# Substitutions in a minibinder designed against a YciI family protein

Target, a YciI family protein from Pseudomonadota: MFVVNLSYKKPISEIEKQIEAHRAFLDIYYKGGYFLASGAKNPRNGSIILVNSKIKRDTLEKILLEDPFSIEGIADYEIIEFVPSKYAAILADSI

Starting binder, 67 residues: GEESERELSSEEFRRRMRPIMSEGASEKSIRELMELLREYAIEDPEVALEGMRVLRRMERYLAARRQ

A model of the two together, with the target as the first chain:
């Protein structure tokens, strides 16, 4: 699985201009069951995307280049890979 | 179930994308391709990426023409 940690480089006003395009991009990979959850961090200096194990790391890197937040230079992306050794039963088919 | 009927194989996705691409780059064709990408579960994330890259090329083409 992956945690994608977005760190914002631009003010909230620039993020708001792209938020709908960003959500449209996310929907593509939510629909296929590849993205499991996403949301703003607290404090809101970035966001998180939780990604299942069905995507290879190098494919995920290429996918994230097509995010409007990447294209517009709004965020830096850190990809953290981990193997879930323990998980809630409700997640069994998703990880 | 209904969710399984909304899944597209790689071949089915490419078959549906082809007529959209043949229309050429326009606001209409961009909307149609985005709808295709968002409406169905695409079996292979690399195929979804292929479609997204086509969409980004169409957007860049239109942006260049507005210059």
């Amino acid at each position: 699985m992956f945690v994608v940690n977005l760190s914002y480089k631009k003010p909230i006003s620039e993020i708001e201009k792209q938020i709908e395009a960003h959500r449209a991009f996310l929907d593509i990979y939510y629909k296929g069951g590849y993205f499991l959850a996403s949301g703003a961090k607290n404090p809101r200096n970035g966001s998180i995307i939780l990604v299942n194990s069905k995507i290879k790391r190098d494919t995920l890197e290429k996918i994230l280049l097509e995010d409007p937040f990447s294209i517009e230079g709004i965020a830096d992306y850190e990809i953290i890979e981990f193997v879930p050794s323990k998980y809630a039963a409700i997640l069994a088919d998703s990880i | 179930g209904e969710e399984s009927e909304r899944e597209l194989s790689s071949e089915e996705f490419r078959r549906r994308m082809r007529p959209i691409m043949s229309e050429g780059a326009s606001e209409k064709s961009i909307r149609e391709l985005m709808e295709l990408l968002r409406e169905y579960a695409i079996e292979d994330p690399e195929v979804a990426l292929e479609g997204m890259r086509v969409l980004r090329r169409m957007e860049r083409y239109l942006a260049a023409r507005r210059q």

The site is largely helical, with hydrophobic target residues I28, Y29, Y34, I55 and I63 alongside charged D27, K31, K62 and E66. The binder meets it with helices 2 and 3 and their connecting loop. All structures and outcomes come from computational prediction, so real binding may differ.

Each candidate modifies the best design so far, called the template. Residues belong to the binder unless marked as the target's.

## 1. E39N + Y40H + D44T + A48V

E39 and Y40 graze target K31, loop residue D44 grazes target Y34, and A48 in helix 3 rests against target Y29. The candidate is predicted to bind more strongly than the starting binder and becomes the template.

T44 gains a backbone hydrogen bond to target Y34, and the larger V48 may cover target Y29 better. Either could help, although R53 loses its salt bridge to target E66.

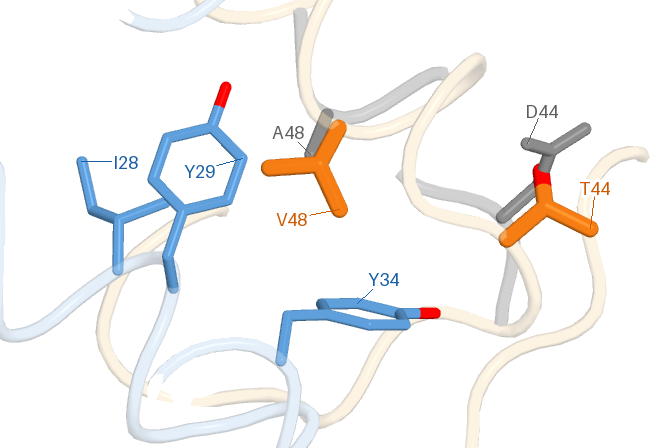
A48V and D44T near target I28, Y29 and Y34, with old side chains gray, new ones orange and target residues blue. The close-ups each come from a single predicted structure, whose polar contacts are dashed; some don't hold up in repeat predictions, and the text doesn't count them.

## 2. S4Q + L49H

S4 has no steady target contact, while L49 in helix 3 packs against target K62 and I63. Predicted binding falls far below the template's.

H49 keeps both partners, but R56 loses packing against target E66 and I71. A polar ring probably substitutes poorly for leucine here.

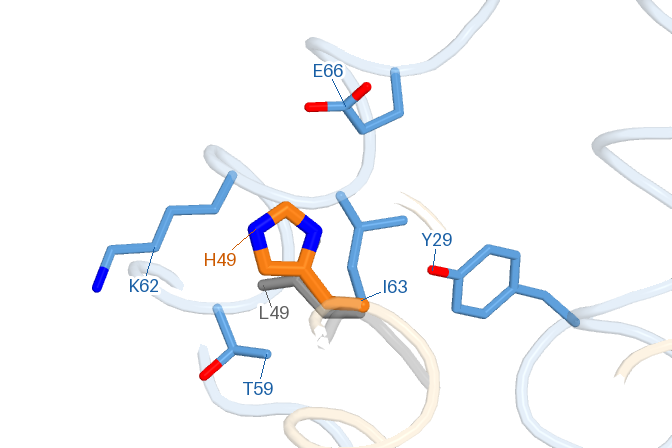
L49H near target K62 and I63.

## 3. L37K + M52R + R53V + R56L

L37 and M52 cover target I28, with M52 also reaching target Y29. R53 contacts target K62, and R56 hydrogen-bonds to the backbone of target E66. The predicted outlook for binding is strongly negative.

No reliable pose emerges. Plausible causes are the charges placed against a hydrophobic patch and the removal of R56's hydrogen-bonding group.

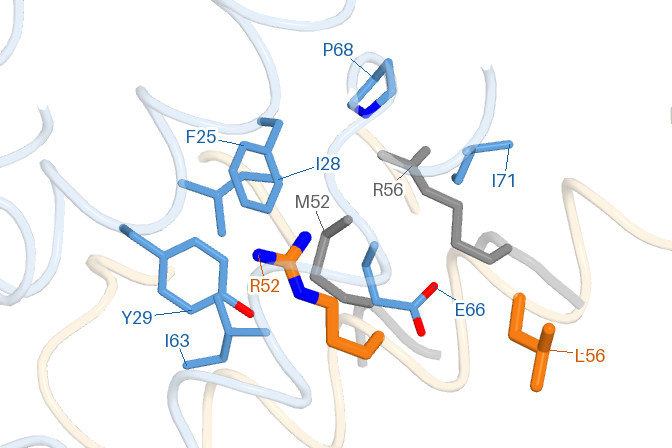
R56L and M52R laid onto the template's pose, near target I28, Y29 and E66.

## 4. M52L + R53S

In helix 3, M52 lies against target I28 and Y29, and R53 against target K62. The candidate is expected to engage the target about as tightly as the template, which is retained.

L52 shifts to target F25 and E66, and S53 only brushes target E66. New backbone hydrogen bonds from P45 and L49 to target Y29 may offset lost packing.

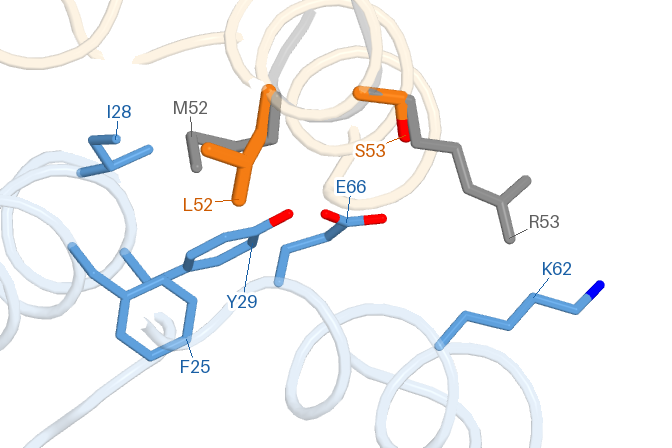
M52L and R53S near target F25, I28, Y29 and E66.

## 5. A41K + E46D + V48A

A41 skims target K31 and G32, E46 hydrogen-bonds to and packs against target T59, and V48 contacts target Y29. The candidate is predicted to bind less strongly than the template.

D46 keeps the hydrogen bond but not the packing, and T44 loses its bond to target Y34. The shorter side chains at 46 and 48 probably bury less surface.

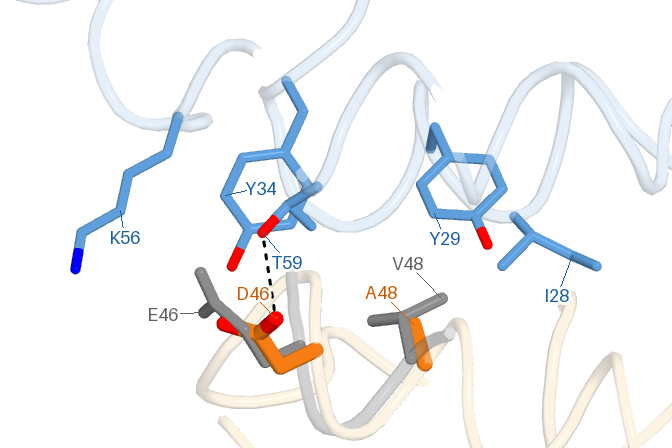
V48A and E46D near target Y29 and T59.

## 6. L37Y + A41S + E43W + L49I

L37 contacts target I28, A41 skims target K31, the E43 backbone bonds to target Y34, and L49 meets target K62 and I63. Modelled binding trails the template's by a wide margin.

The pose is uncertain. The bulky rings or isoleucine's different branching may disrupt the fit.

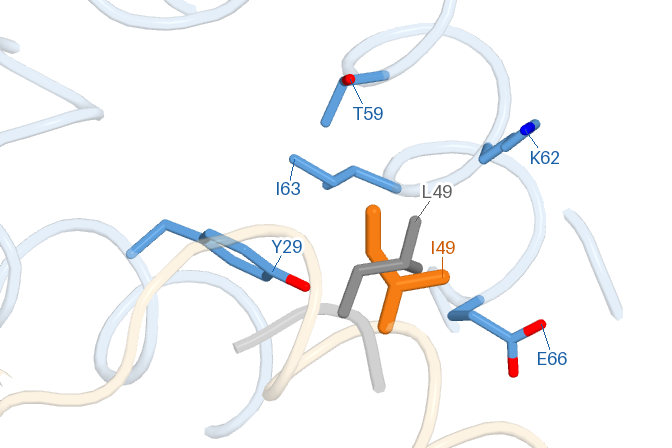
L49I near target K62 and I63.

## 7. S4M + R38K + L49M + R56D

S4 lacks a steady partner, R38 grazes target D27, L49 packs against target K62 and I63, and R56 binds the target E66 backbone. The predicted effect on binding is strongly unfavorable.

The complex cannot be placed reliably. D56 would bring negative charge toward target E66, and methionine may not reproduce leucine's packing.

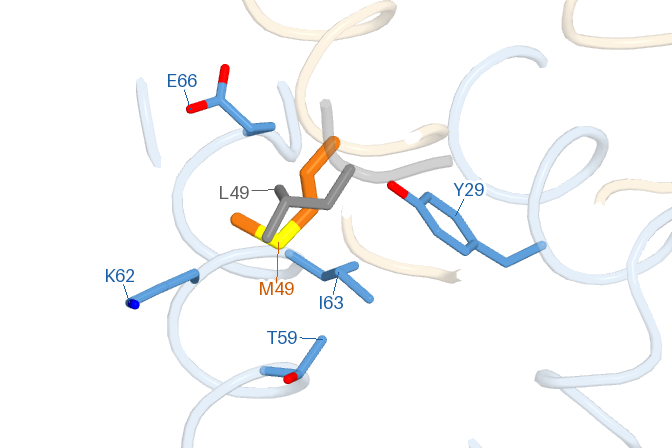
L49M near target K62, I63 and E66.

## 8. A41Q + P45Q + L49W

A41 lightly touches target K31 and G32. In helix 3, P45 lies against target Y34 and I55, and L49 against target K62 and I63. The candidate is expected to engage the target far less tightly than the template.

No dependable pose results. Glutamine at 45 may be too polar, and tryptophan at 49 too large.

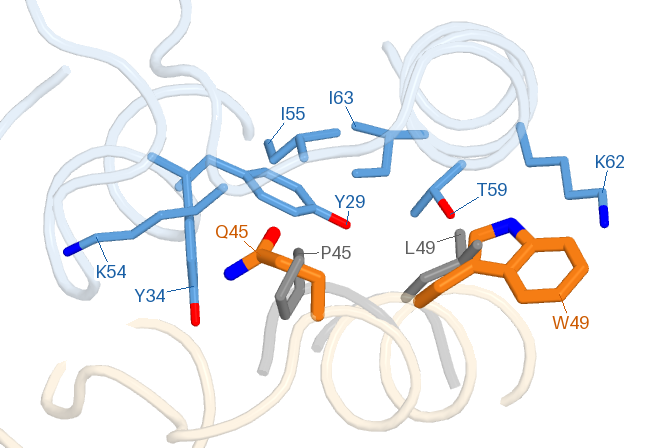
P45Q and L49W laid onto the template's pose, near target Y34, I55 and I63.

## 9. A41R + M52V

Loop residue A41 only skims target K31 and G32, while M52 covers target I28 and Y29. The candidate is predicted to bind more strongly and becomes the template.

R41 packs against target K31, presumably through its aliphatic stem. V52 keeps methionine's partners and adds target E66, with which R53 regains its salt bridge. Compact valine may let helix 3 seat better, though neither substitution is isolated.

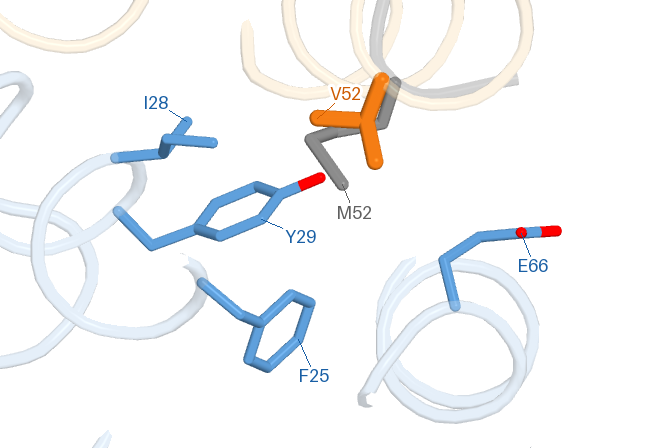
M52V near target I28, Y29 and E66.

## 10. E43D + L49N

The E43 backbone hydrogen-bonds to target Y34, and L49 contacts target K62 and I63. Computed binding is far weaker than the template's.

D43 loses the hydrogen bond, while N49 keeps its neighbors but presents a polar amide. Since hydrophobic replacements at 49 also accompany large losses, leucine's shape may matter as well as its hydrophobicity.

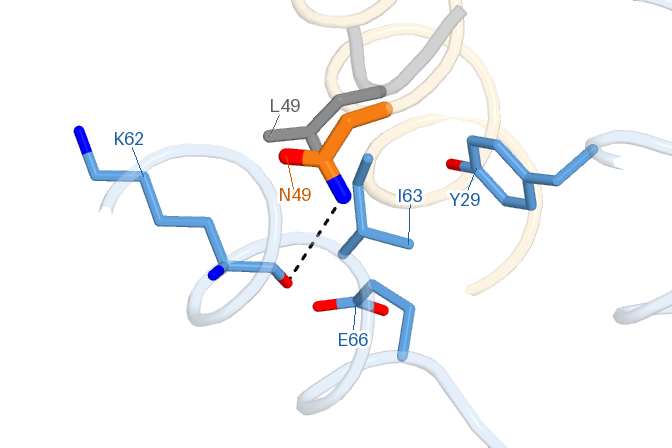
L49N near target K62 and I63.

## 11. I42F + E43I + T44W + P45M

Loop residues 42 to 44 make backbone hydrogen bonds to target Y34, and P45 packs against target Y34 and I55. The binding forecast is strongly negative.

M45 reaches more target residues, but the loop's hydrogen bonds vanish and E46 leaves target T59. Extra packing apparently cannot compensate for a disturbed loop.

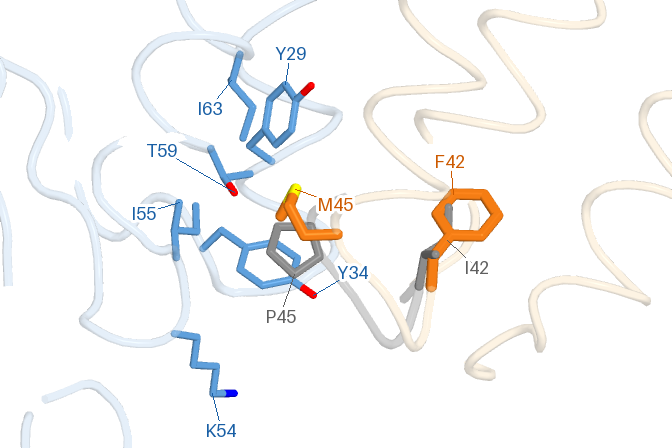
P45M and I42F near target Y29, Y34 and I55.

## 12. H40F + R41D + R56W

H40 grazes target K31, and R41 packs against it. R56 bonds to the target E66 backbone and contacts target P68. The candidate is predicted to hold the target much less tightly than the template.

Its placement is unresolved. Tryptophan probably lacks arginine's flexible, charged reach, although the loop substitutions may contribute.

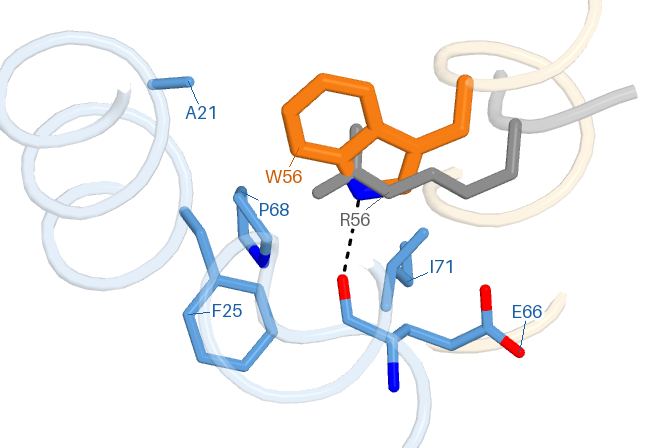
R56W near target E66, P68 and I71.

## 13. R38E + R41H + E46D

R38 in helix 2 now forms a salt bridge with target D27, while R41 contacts target K31 and E46 target T59. The candidate is predicted to bind far less strongly than the template.

E38 sits close to target D27, which likely repels it. H41 shifts to a backbone hydrogen bond with target G32, and D46 again loses packing.

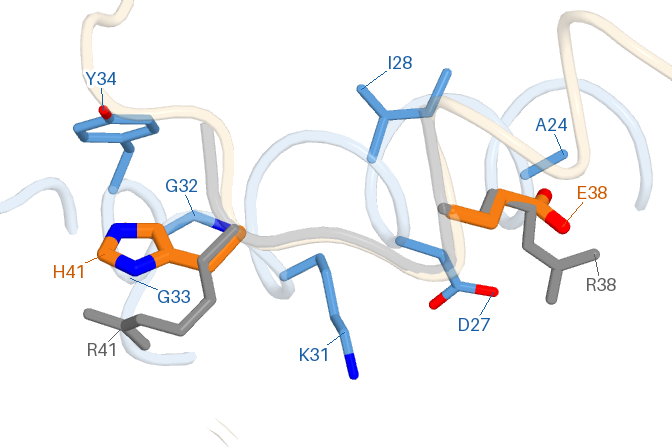
R38E and R41H near target D27, K31 and G32.

## 14. R38L + R41K + T44D

R38 pairs with target D27, R41 lies against target K31, and the T44 backbone bonds to target Y34. Predicted binding resembles that of the template, which stays in place.

L38 trades the salt bridge for packing against target D27 and I28, while K41 and D44 only brush their partners. Hydrophobic contact may balance these losses.

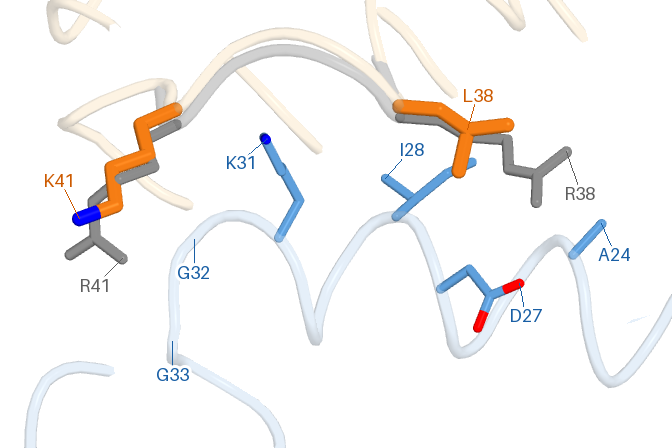
R38L and R41K near target D27, I28 and K31.

## 15. R6D + P19A + R38L

R6, in the N-terminal loop, and P19, in helix 1, have no steady target contacts, whereas R38 pairs with target D27. The predicted outlook for binding is positive, and this candidate becomes the template.

D6 forms a salt bridge with target K31, L38 packs against target D27 and I28, and A19 remains without a partner. The new charge pair and packing may both contribute, and alanine could stabilize helix 1.

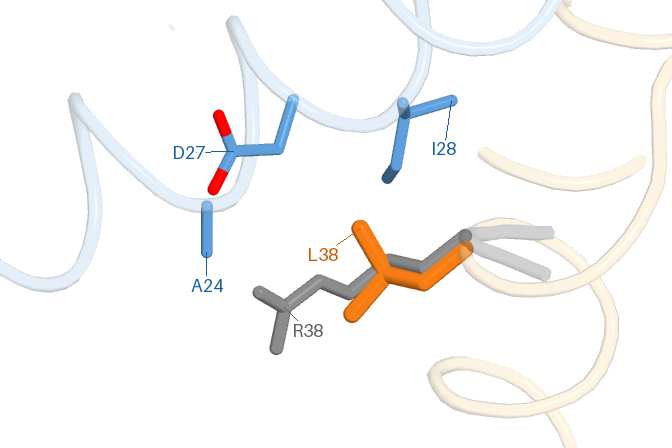
R38L near target A24, D27 and I28.

## 16. E3L + E11A + K28R

E3 near the N-terminus, E11 in helix 1 and K28 in helix 2 all lack steady target contacts. The candidate is expected to engage the target less tightly than the template.

The new residues also lack partners, suggesting an indirect effect. H40 gains contacts, but D6 loses its salt bridge and R41 its packing with target K31, and E43 loses its bond to target Y34.

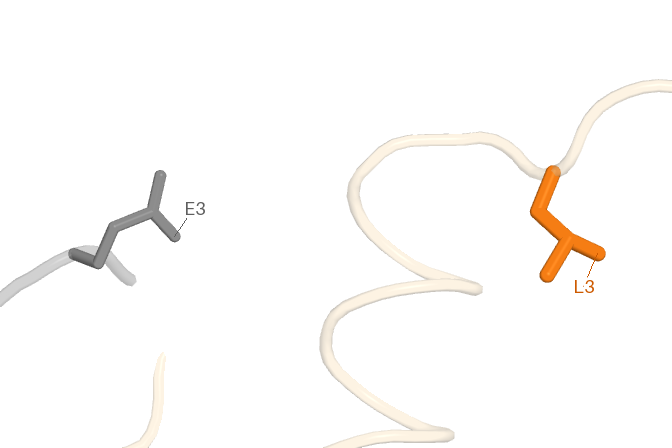
E3L with the template laid onto the new pose, and no target residue close enough to draw.

## 17. R65A + R66Q

Both arginines lie at the end of helix 3, without steady target contacts. The candidate is predicted to bind much less strongly than the template.

It adopts a different pose, although neither new residue engages the target. The contacts do not explain this result.

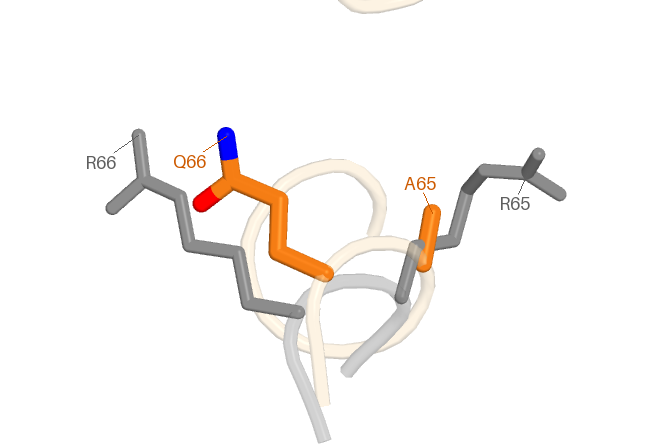
R65A and R66Q with the template laid onto the new pose, and no target residue close enough to draw.

## 18. E11A + K28R + R41K + R53Q

E11 and K28 have no steady partners, R41 packs against target K31, and R53 forms a salt bridge with target E66. Modelled binding is comparable to that of the template, which is retained.

K41 and Q53 preserve the packing, so the salt bridge appears dispensable. Tolerance of E11A + K28R here tentatively implicates E3L in candidate 16.

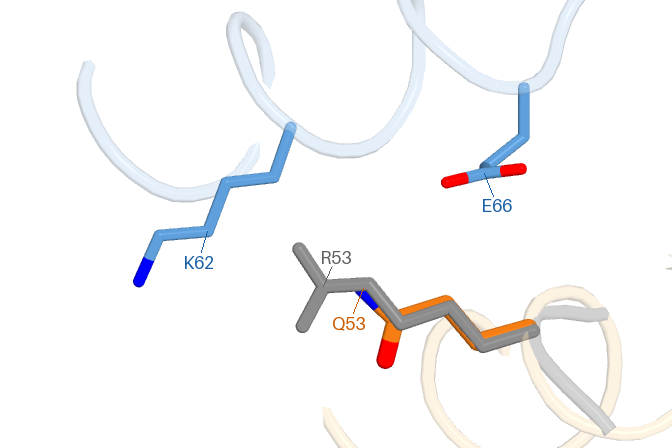
R53Q near target K62 and E66.

## Final design and target preferences

Candidate 15 is the best overall, with a confidently modelled interface and predicted binding far stronger than the starting binder's. It carries R6D + P19A + R38L + E39N + Y40H + A41R + D44T + A48V + M52V.

Final sequence: GEESEDELSSEEFRRRMRAIMSEGASEKSIRELMELLLNHRIETPEVVLEGVRVLRRMERYLAARRQ

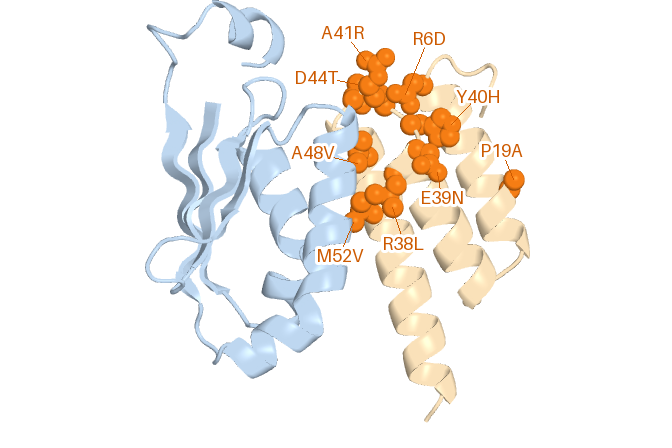
The final complex, with the target pale blue, the binder pale orange and side chains differing from the start as orange spheres.

The predictions favor aliphatic side chains over target I28 and Y29, supplied by L37, L38, V48 and V52, and leucine specifically at 49 against target K62 and I63. They also favor P45 against target Y34 and I55, preceded by a loop whose backbone hydrogen-bonds to target Y34. The preferred polar residues are glutamate at 46 for target T59, arginine at 56 for the target E66 backbone, and aspartate at 6 with a long side chain at 41 for target K31. Position 53 is more tolerant.

Because substitutions are grouped, these assignments remain inferences. The predictions disfavor acidic residues facing target D27 or E66, charges over the hydrophobic patch, bulky rebuilding of the loop, and replacement of L49, R56 or the R65 and R66 pair.